# Reading a minibinder interface on YhbS

The target is YhbS, a putative N-acetyltransferase from Paenibacillus: MMTDINKIFIRNAVESEQDIIRAIVEEAYEEYARTMSDSMREEYNRRLVATLGIKESVERIVAESGGNIVGCVLLYHSTSSASERVVRNPGWAELRLLAVHPSTRGHGVGALLVQECIRRAQVNGERAIGLHTKDEMHSAVRLYERLGFTRFQDLDFSPASGVLLKGYCYNLDNR

The starting minibinder has 71 residues: MSSFYQLLFSPAERELRREMFHLHELYREETDPEKKEEIKEIMEEAVEERRESGEVSEEFAELMARKYIPQ

The predicted pose of the binder on its target:
Amino acid sequence: MMTDINKIFIRNAVESEQDIIRAIVEEAYEEYARTMSDSMREEYNRRLVATLGIKESVERIVAESGGNIVGCVLLYHSTSSASERVVRNPGWAELRLLAVHPSTRGHGVGALLVQECIRRAQVNGERAIGLHTKDEMHSAVRLYERLGFTRFQDLDFSPASGVLLKGYCYNLDNR
Amino acid sequence: MSSFYQLLFSPAERELRREMFHLHELYREETDPEKKEEIKEIMEEAVEERRESGEVSEEFAELMARKYIPQ
Repeated sequence: MMTDINKIFIRNAVESEQDIIRAIVEEAYEEYARTMSDSMREEYNRRLVATLGIKESVERIVAESGGNIVGCVLLYHSTSSASERVVRNPGWAELRLLAVHPSTRGHGVGALLVQECIRRAQVNGERAIGLHTKDEMHSAVRLYERLGFTRFQDLDFSPASGVLLKGYCYNLDNR
Repeated sequence: MSSFYQLLFSPAERELRREMFHLHELYREETDPEKKEEIKEIMEEAVEERRESGEVSEEFAELMARKYIPQ
């Protein structure tokens, strides 16, 4: 099916679409998952299923073209359960698991999903949107930078083993 | 495209990191010394609660404390 950017519809996922979303994420990241050991891949898949099952303070957003889901993203609100201790300062939304089906890349689906996250975060009064990525994901980095995200070193996280997740920020204050 | 490597952590580990980041930002913005100390205590409690419950590993709890809790 030819993807037409004027026909891409952005909406919330429905419950019955959970398996479809998992499949898109798996296909979008297959080249990275293929380099993992079997045990890491099993743990990664277990965590993906668990992540997609969490529904509190997260919006599961999909891109639809011609009745088919072609991309997805998760938008975490600053008021997620982990933030319940911080009642006076709703701070940061977080963008996770941006995935575009490989067959539809290059048609602006990723940009539409990220722009919708920005729009929702702004409507919700968030101060910023954070995300993490790695330099090796060059097209993702170019997309985020083109849309106005900038490096934010305080968001960086290195769990160990030489893996650095670089933080990026879209500032919503003064917009 | 971008968040693939975040799934190398459990949901509880990811949520503690996110909570610690938010609390650290509040700490940095706060100017009242008494309120800064309150925020620091909340960070200490967040890490200790997850350590004691076993939701995160001892190693991860130590990492979060070193990265975020002011000395």

The binder's N-terminus and helix 1 lie against target Y29, Y32, Y44 and R47. Helix 2 crosses the target strands bearing W92, E94 and R96, helix 3 meets the target loop around R85, and helix 4 rests on the target loop around F157.

Every gain, loss or lack of change described here is a computational estimate rather than a measurement, as is every structure. Each design carries substitutions in the binder and is compared with the parent sequence, meaning the best design up to that point.

## Helices 2 and 3 and the N-terminal segment

Q: Binder E25 sits near the like charge of target D154, and I42 in helix 3 rests against target R85. What does E25M+I42A do?

A: The modelled interface improves greatly, and both substitutions enter the parent sequence. M25 packs against target W92 and F152, while A42 still touches target R85. Trading charge repulsion for nonpolar contact with aromatic rings is a plausible reason, although neither substitution is tested alone.

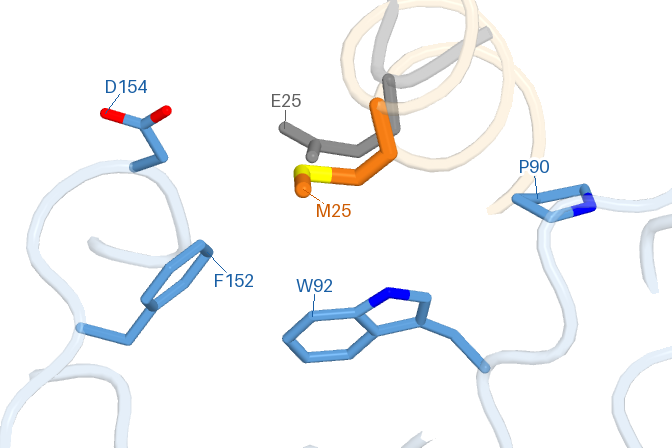
E25M beside target W92, F152 and D154, with the old side chain gray, the new one orange and target residues blue. These views use one predicted model apiece and draw its polar contacts as dashes; the description keeps to bonds found in a majority of the models.

Q: Q6 in binder helix 1 hydrogen-bonds to target R96 and H132, and binder M25 lies on target W92 and F152. How does Q6D+M25Q fare?

A: The predicted effect is negative, so the parent sequence stands. D6 forms a salt bridge with target R96 but loses H132, and Q25 keeps target W92 but loses F152. Either loss could outweigh the new charge pair.

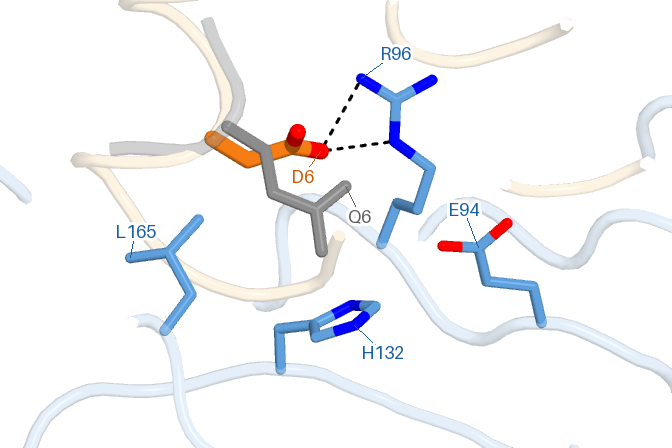
Q6D among target E94, R96, H132 and L165.

Q: Binder L26 touches target R88 and P90, while binder R50 sits close to the positive charge of target R85. What follows from L26H+R50L?

A: The modelled interface is about as good as before, and neither substitution is kept. H26 retains the packing and adds hydrogen bonding to target R88, while L50 has no lasting partner. Adding hydrogen bonds and removing a repulsion both sound helpful, yet together they bring no net gain.

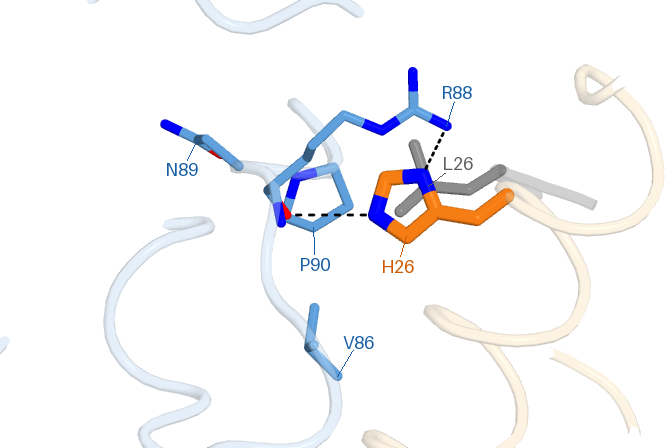
L26H beside target V86, R88, N89 and P90.

Q: Binder M1 makes backbone hydrogen bonds with target Y29 and L98 and touches target V100 and A140. With binder L26 still on target R88 and P90, what comes of M1Y+L26D?

A: The modelled interface deteriorates, and the pair is dropped. Y1 retains only target A140, and D26 only target R88. A bulky ring may unsettle the N-terminus, or a short, charged aspartate may cover the target proline poorly; this design cannot separate the two.

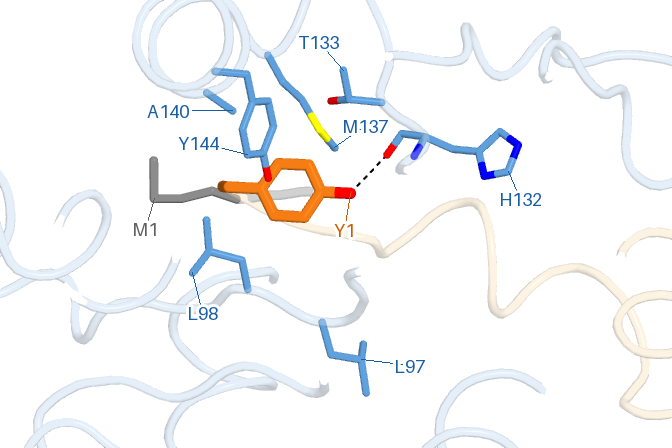
M1Y near target L97, L98, A140 and Y144.

## Around target R85 and R47

Q: E49 in binder helix 3 forms a salt bridge with target R85. What happens with E49Q?

A: The predicted effect is neutral, and the parent sequence keeps E49. Q49 makes no persistent target contact, but a salt bridge appears between binder E15 and target R96. The original bridge seems dispensable, or shifts elsewhere make up for it.

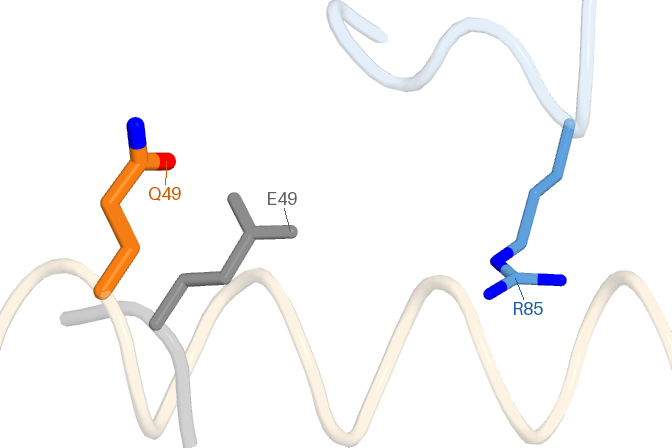
E49Q and target R85.

Q: L8 in binder helix 1 hydrogen-bonds through its backbone to target R47. How does the interface respond to L8K?

A: The predicted effect is strongly negative, and L8 stays. The binder can no longer be placed reliably on the target, so there are no new contacts to interpret. One possibility is that lysine's positive charge is unwelcome so near target R47.

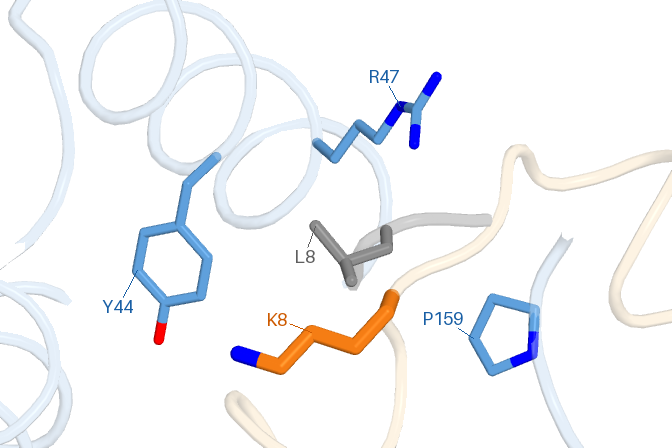
L8K laid onto the parent sequence's pose, with target Y44, R47 and P159.

Q: Back at binder E49 and its salt bridge to target R85, what does E49Y bring?

A: The modelled interface deteriorates, so E49 remains. Y49 finds no stable partner, and some distant contacts go, including the hydrogen bond from binder S2 to target Y144. Since E49Q loses the same salt bridge without penalty, tyrosine's bulk may matter, but the local contacts do not explain the difference.

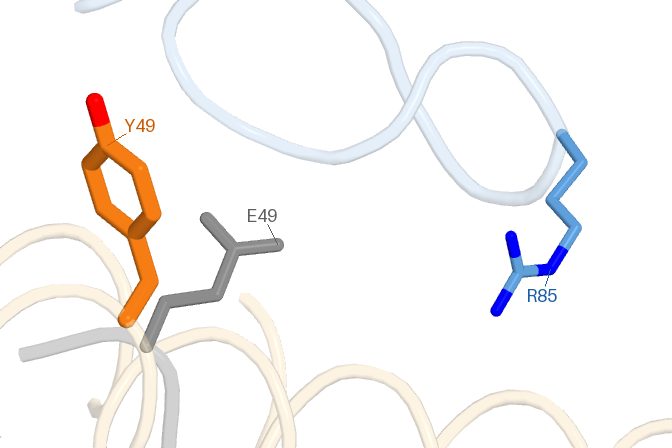
E49Y and target R85.

Q: E19 in binder helix 2 hydrogen-bonds to target S83 and pairs with the charge of target R85. What is the effect of E19V?

A: It is predicted to be negative, and the substitution is set aside. V19 has no steady contact with the target. A short, nonpolar side chain can supply neither the hydrogen bond nor the salt bridge, which probably leaves this polar target loop less well held.

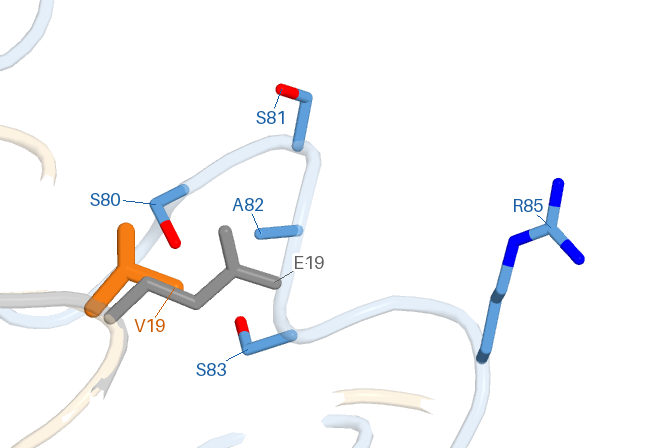
E19V beside target S81, A82, S83 and R85.

## Helix 4 and the surface around helix 1

Q: L63 in binder helix 4 leans on target P159 and A160. Where does L63Q lead?

A: The modelled interface improves by a large margin, and Q63 joins the parent sequence. It touches target S158 and hydrogen-bonds to that residue's backbone. An amide can engage a loop's exposed backbone as leucine cannot, which may explain the gain, though contacts around binder M1, S2 and Q6 also rearrange.

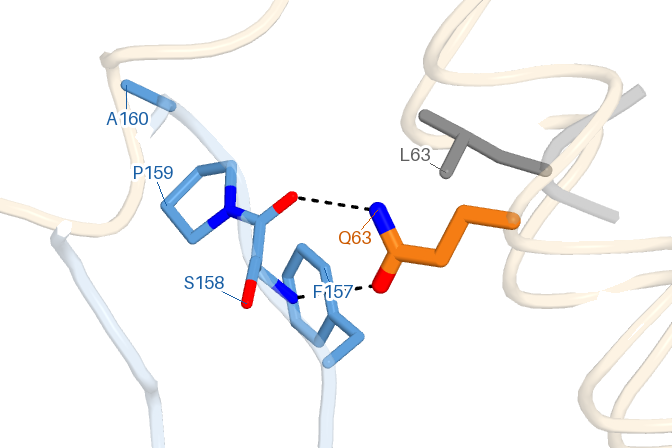
L63Q along target F157, S158, P159 and A160.

Q: R14 in binder helix 2 lies against target R96, positive charge beside positive charge. What does R14I change?

A: The modelled interface holds level, and R14 is retained. I14 packs against target R96 and F157 without the repulsion. Binder Q6 meanwhile loses hydrogen bonds to target R96 and L97, so gains and losses may cancel.

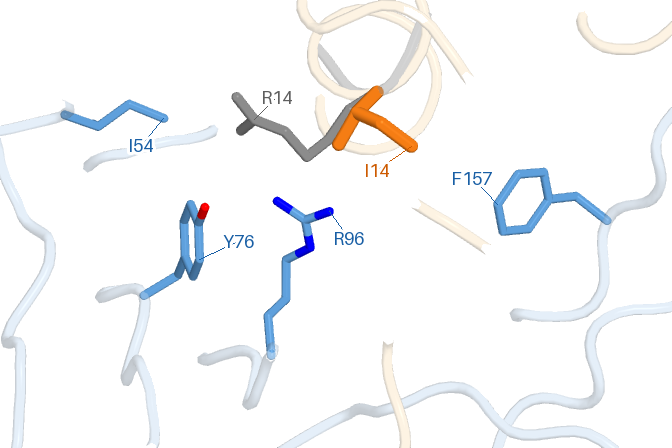
R14I among target I54, Y76, R96 and F157.

Q: F4 in binder helix 1 nestles among target Y29, Y32, M36 and Y44. How does F4Y compare?

A: The predicted effect is neutral, leaving F4 in place. Y4 keeps contact with those target tyrosines and exchanges target M36 for M137. The aromatic ring common to both residues probably does the work, with the hydroxyl merely tolerated.

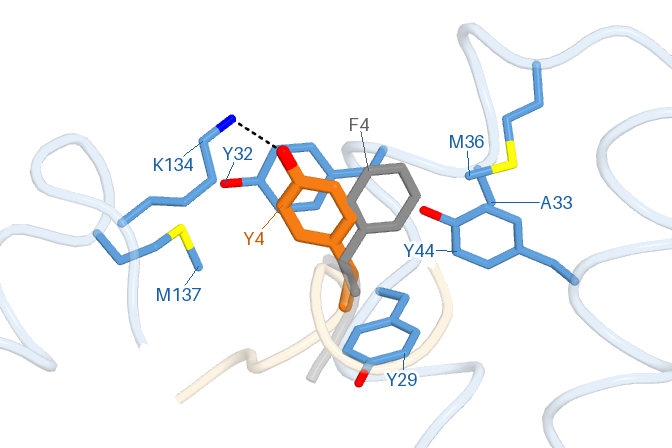
F4Y surrounded by target Y29, Y32, M36, Y44 and M137.

Q: Binder Q6 now hydrogen-bonds with target R96, L97 and H132, and binder E19 still engages target S83 and R85. What results from Q6D+E19Y?

A: The modelled interface deteriorates, and neither substitution is carried forward. D6 pairs with target R96 but also approaches the negative charge of target E94. Y19 touches target S81 and gives up glutamate's polar contacts. Both designs containing Q6D fare worse, but each has a second substitution, so aspartate's share of the blame is uncertain.

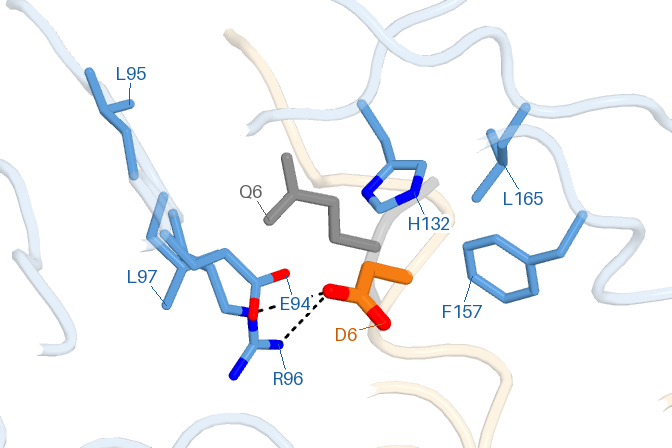
Q6D near target E94, R96, L97 and H132.

## Ring side chains and the loop after helix 1

Q: H22 in binder helix 2 touches target V86 and P90. What does H22F do?

A: The modelled interface is essentially no better or worse, so H22 stays. F22 keeps both partners and also reaches target S78 and S81, while binder Q6 loses hydrogen bonds. A nonpolar ring may gain little from touching polar serines.

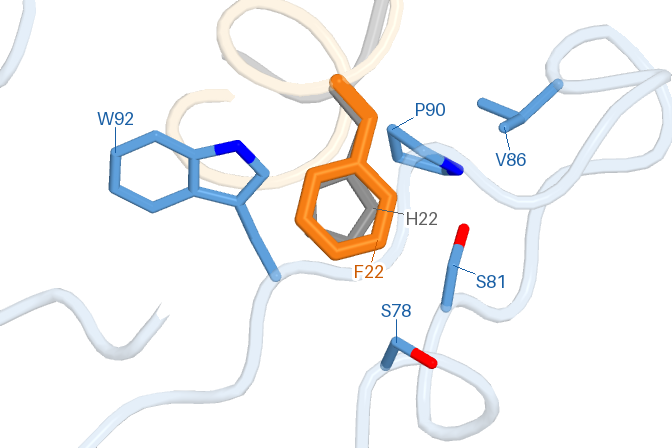
H22F beside target S78, S81, V86 and P90.

Q: Binder F21 packs among target W92, F152, D154 and L155, and binder A42 touches target R85. How does F21Y+A42E turn out?

A: The modelled interface deteriorates sharply, and the pair is discarded. No trustworthy arrangement of the complex emerges. The added hydroxyl might fit badly on a largely nonpolar patch, or glutamate might crowd the target loop, but there are no contacts to decide between them.

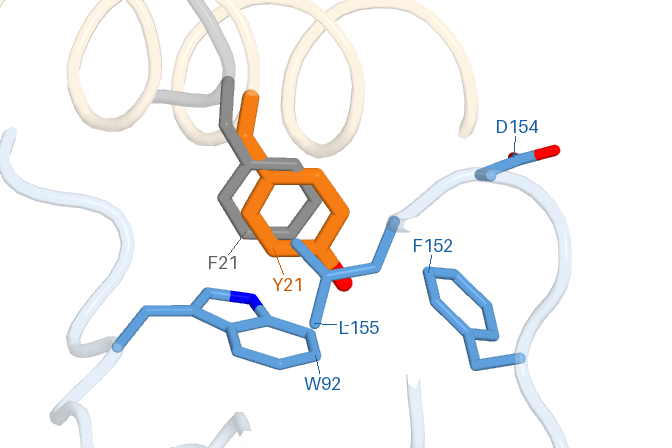
F21Y with target W92, F152, D154 and L155.

Q: F9, in the binder loop after helix 1, rests on target F157 and P159. What follows from F9A?

A: The predicted effect is positive, and A9 becomes part of the parent sequence. It still touches target P159, and its backbone hydrogen-bonds to target R47. Binder Q6 now packs against target F157. Removing the large ring may let the loop and its neighbors settle more comfortably.

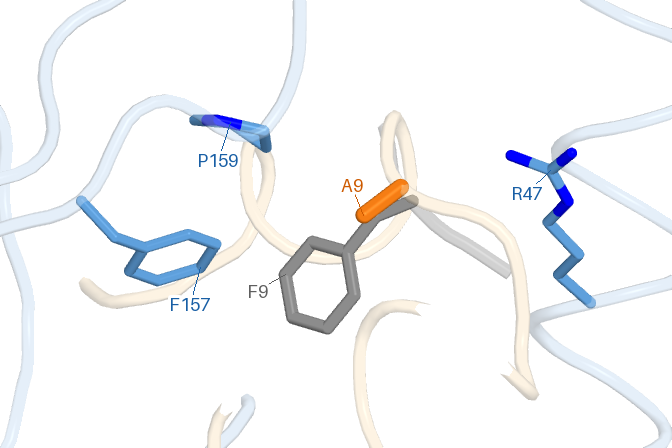
F9A near target R47, F157 and P159.

Q: F21 in binder helix 2 still contacts target W92, F152, D154 and L155. What about F21I?

A: The predicted effect is negative, so F21 is kept. Of those target residues, I21 reaches only L155. Being nonpolar is apparently not enough here, and the breadth of the phenyl ring seems to be what spans the patch.

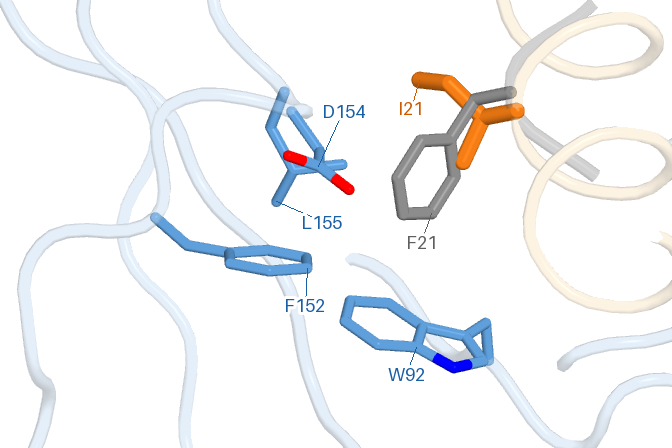
F21I with target W92, F152, D154 and L155.

Q: Binder Y5 lies against target Y32, K134, M137, V163 and L165, while binder H24 touches and hydrogen-bonds to target D154. What does Y5F+H24Y bring?

A: The modelled interface stays about even, and the parent sequence is unchanged. F5 keeps all those partners except target V163, and Y24 touches target D154 without the hydrogen bond. Neither that bond nor the Y5 hydroxyl appears essential, unless opposing effects cancel.

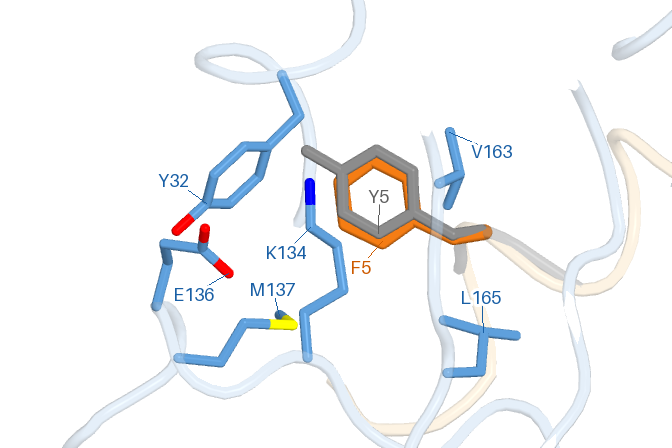
Y5F among target Y32, K134, M137, V163 and L165.

Q: S10, in the binder loop after helix 1, only grazes target R47. How does S10N fare?

A: The predicted effect is neutral, and S10 remains. N10 makes similarly faint contact with target R47. Exchanging small polar residues probably matters little at a position so loosely involved.

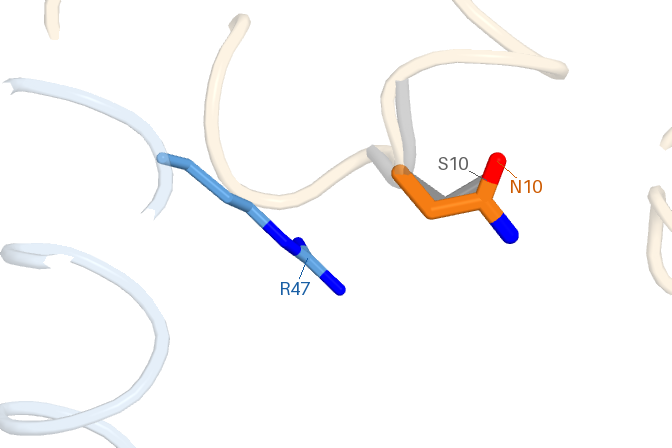
S10N and target R47.

## The whole interface

The best design overall carries F9A+E25M+I42A+L63Q. Its interface is confidently predicted and ranks far above that of the starting design.

Its sequence is: MSSFYQLLASPAERELRREMFHLHMLYREETDPEKKEEIKEAMEEAVEERRESGEVSEEFAEQMARKYIPQ

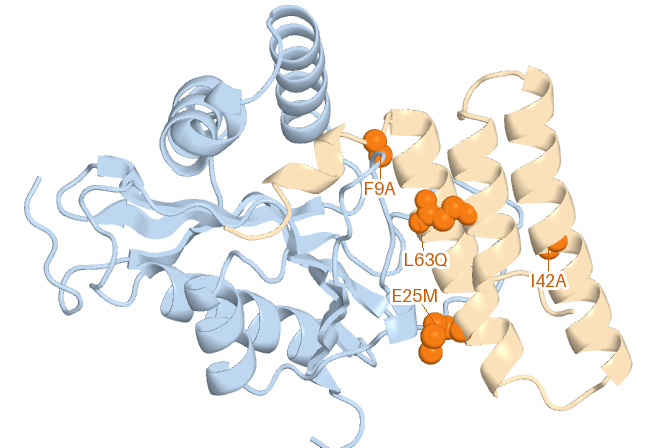
The whole final complex, with the target pale blue, the binder pale orange and side chains that differ from the start as orange spheres.

At the binder's N-terminal end, the predictions favor aromatic rings at positions 4 and 5 against the target's tyrosines and methionines, with phenylalanine or tyrosine tolerated. They favor alanine over phenylalanine at position 9 and strongly disfavor lysine at position 8, near target R47. Keeping binder M1 and the hydrogen-bonding Q6 looks prudent, though that evidence comes only from paired substitutions.

Along helix 2, the modelled interface rests on binder F21 and M25 covering target W92 and F152, and on binder E19 engaging target S83 and R85. Isoleucine at 21 and valine at 19 are disfavored, as are the combinations F21Y+A42E and M1Y+L26D. Support for methionine at 25 comes jointly with alanine at 42. Binder R17 and R18 form salt bridges with target E94, but no design tests them.

In helix 3, position 49 accepts glutamate or glutamine, while tyrosine is disfavored. In helix 4, the predictions prefer glutamine at 63, where it can bond to the backbone of target S158. Overall, they favor well-fitted nonpolar side chains on the target's aromatic patches and polar partners for its loops at S83 and S158.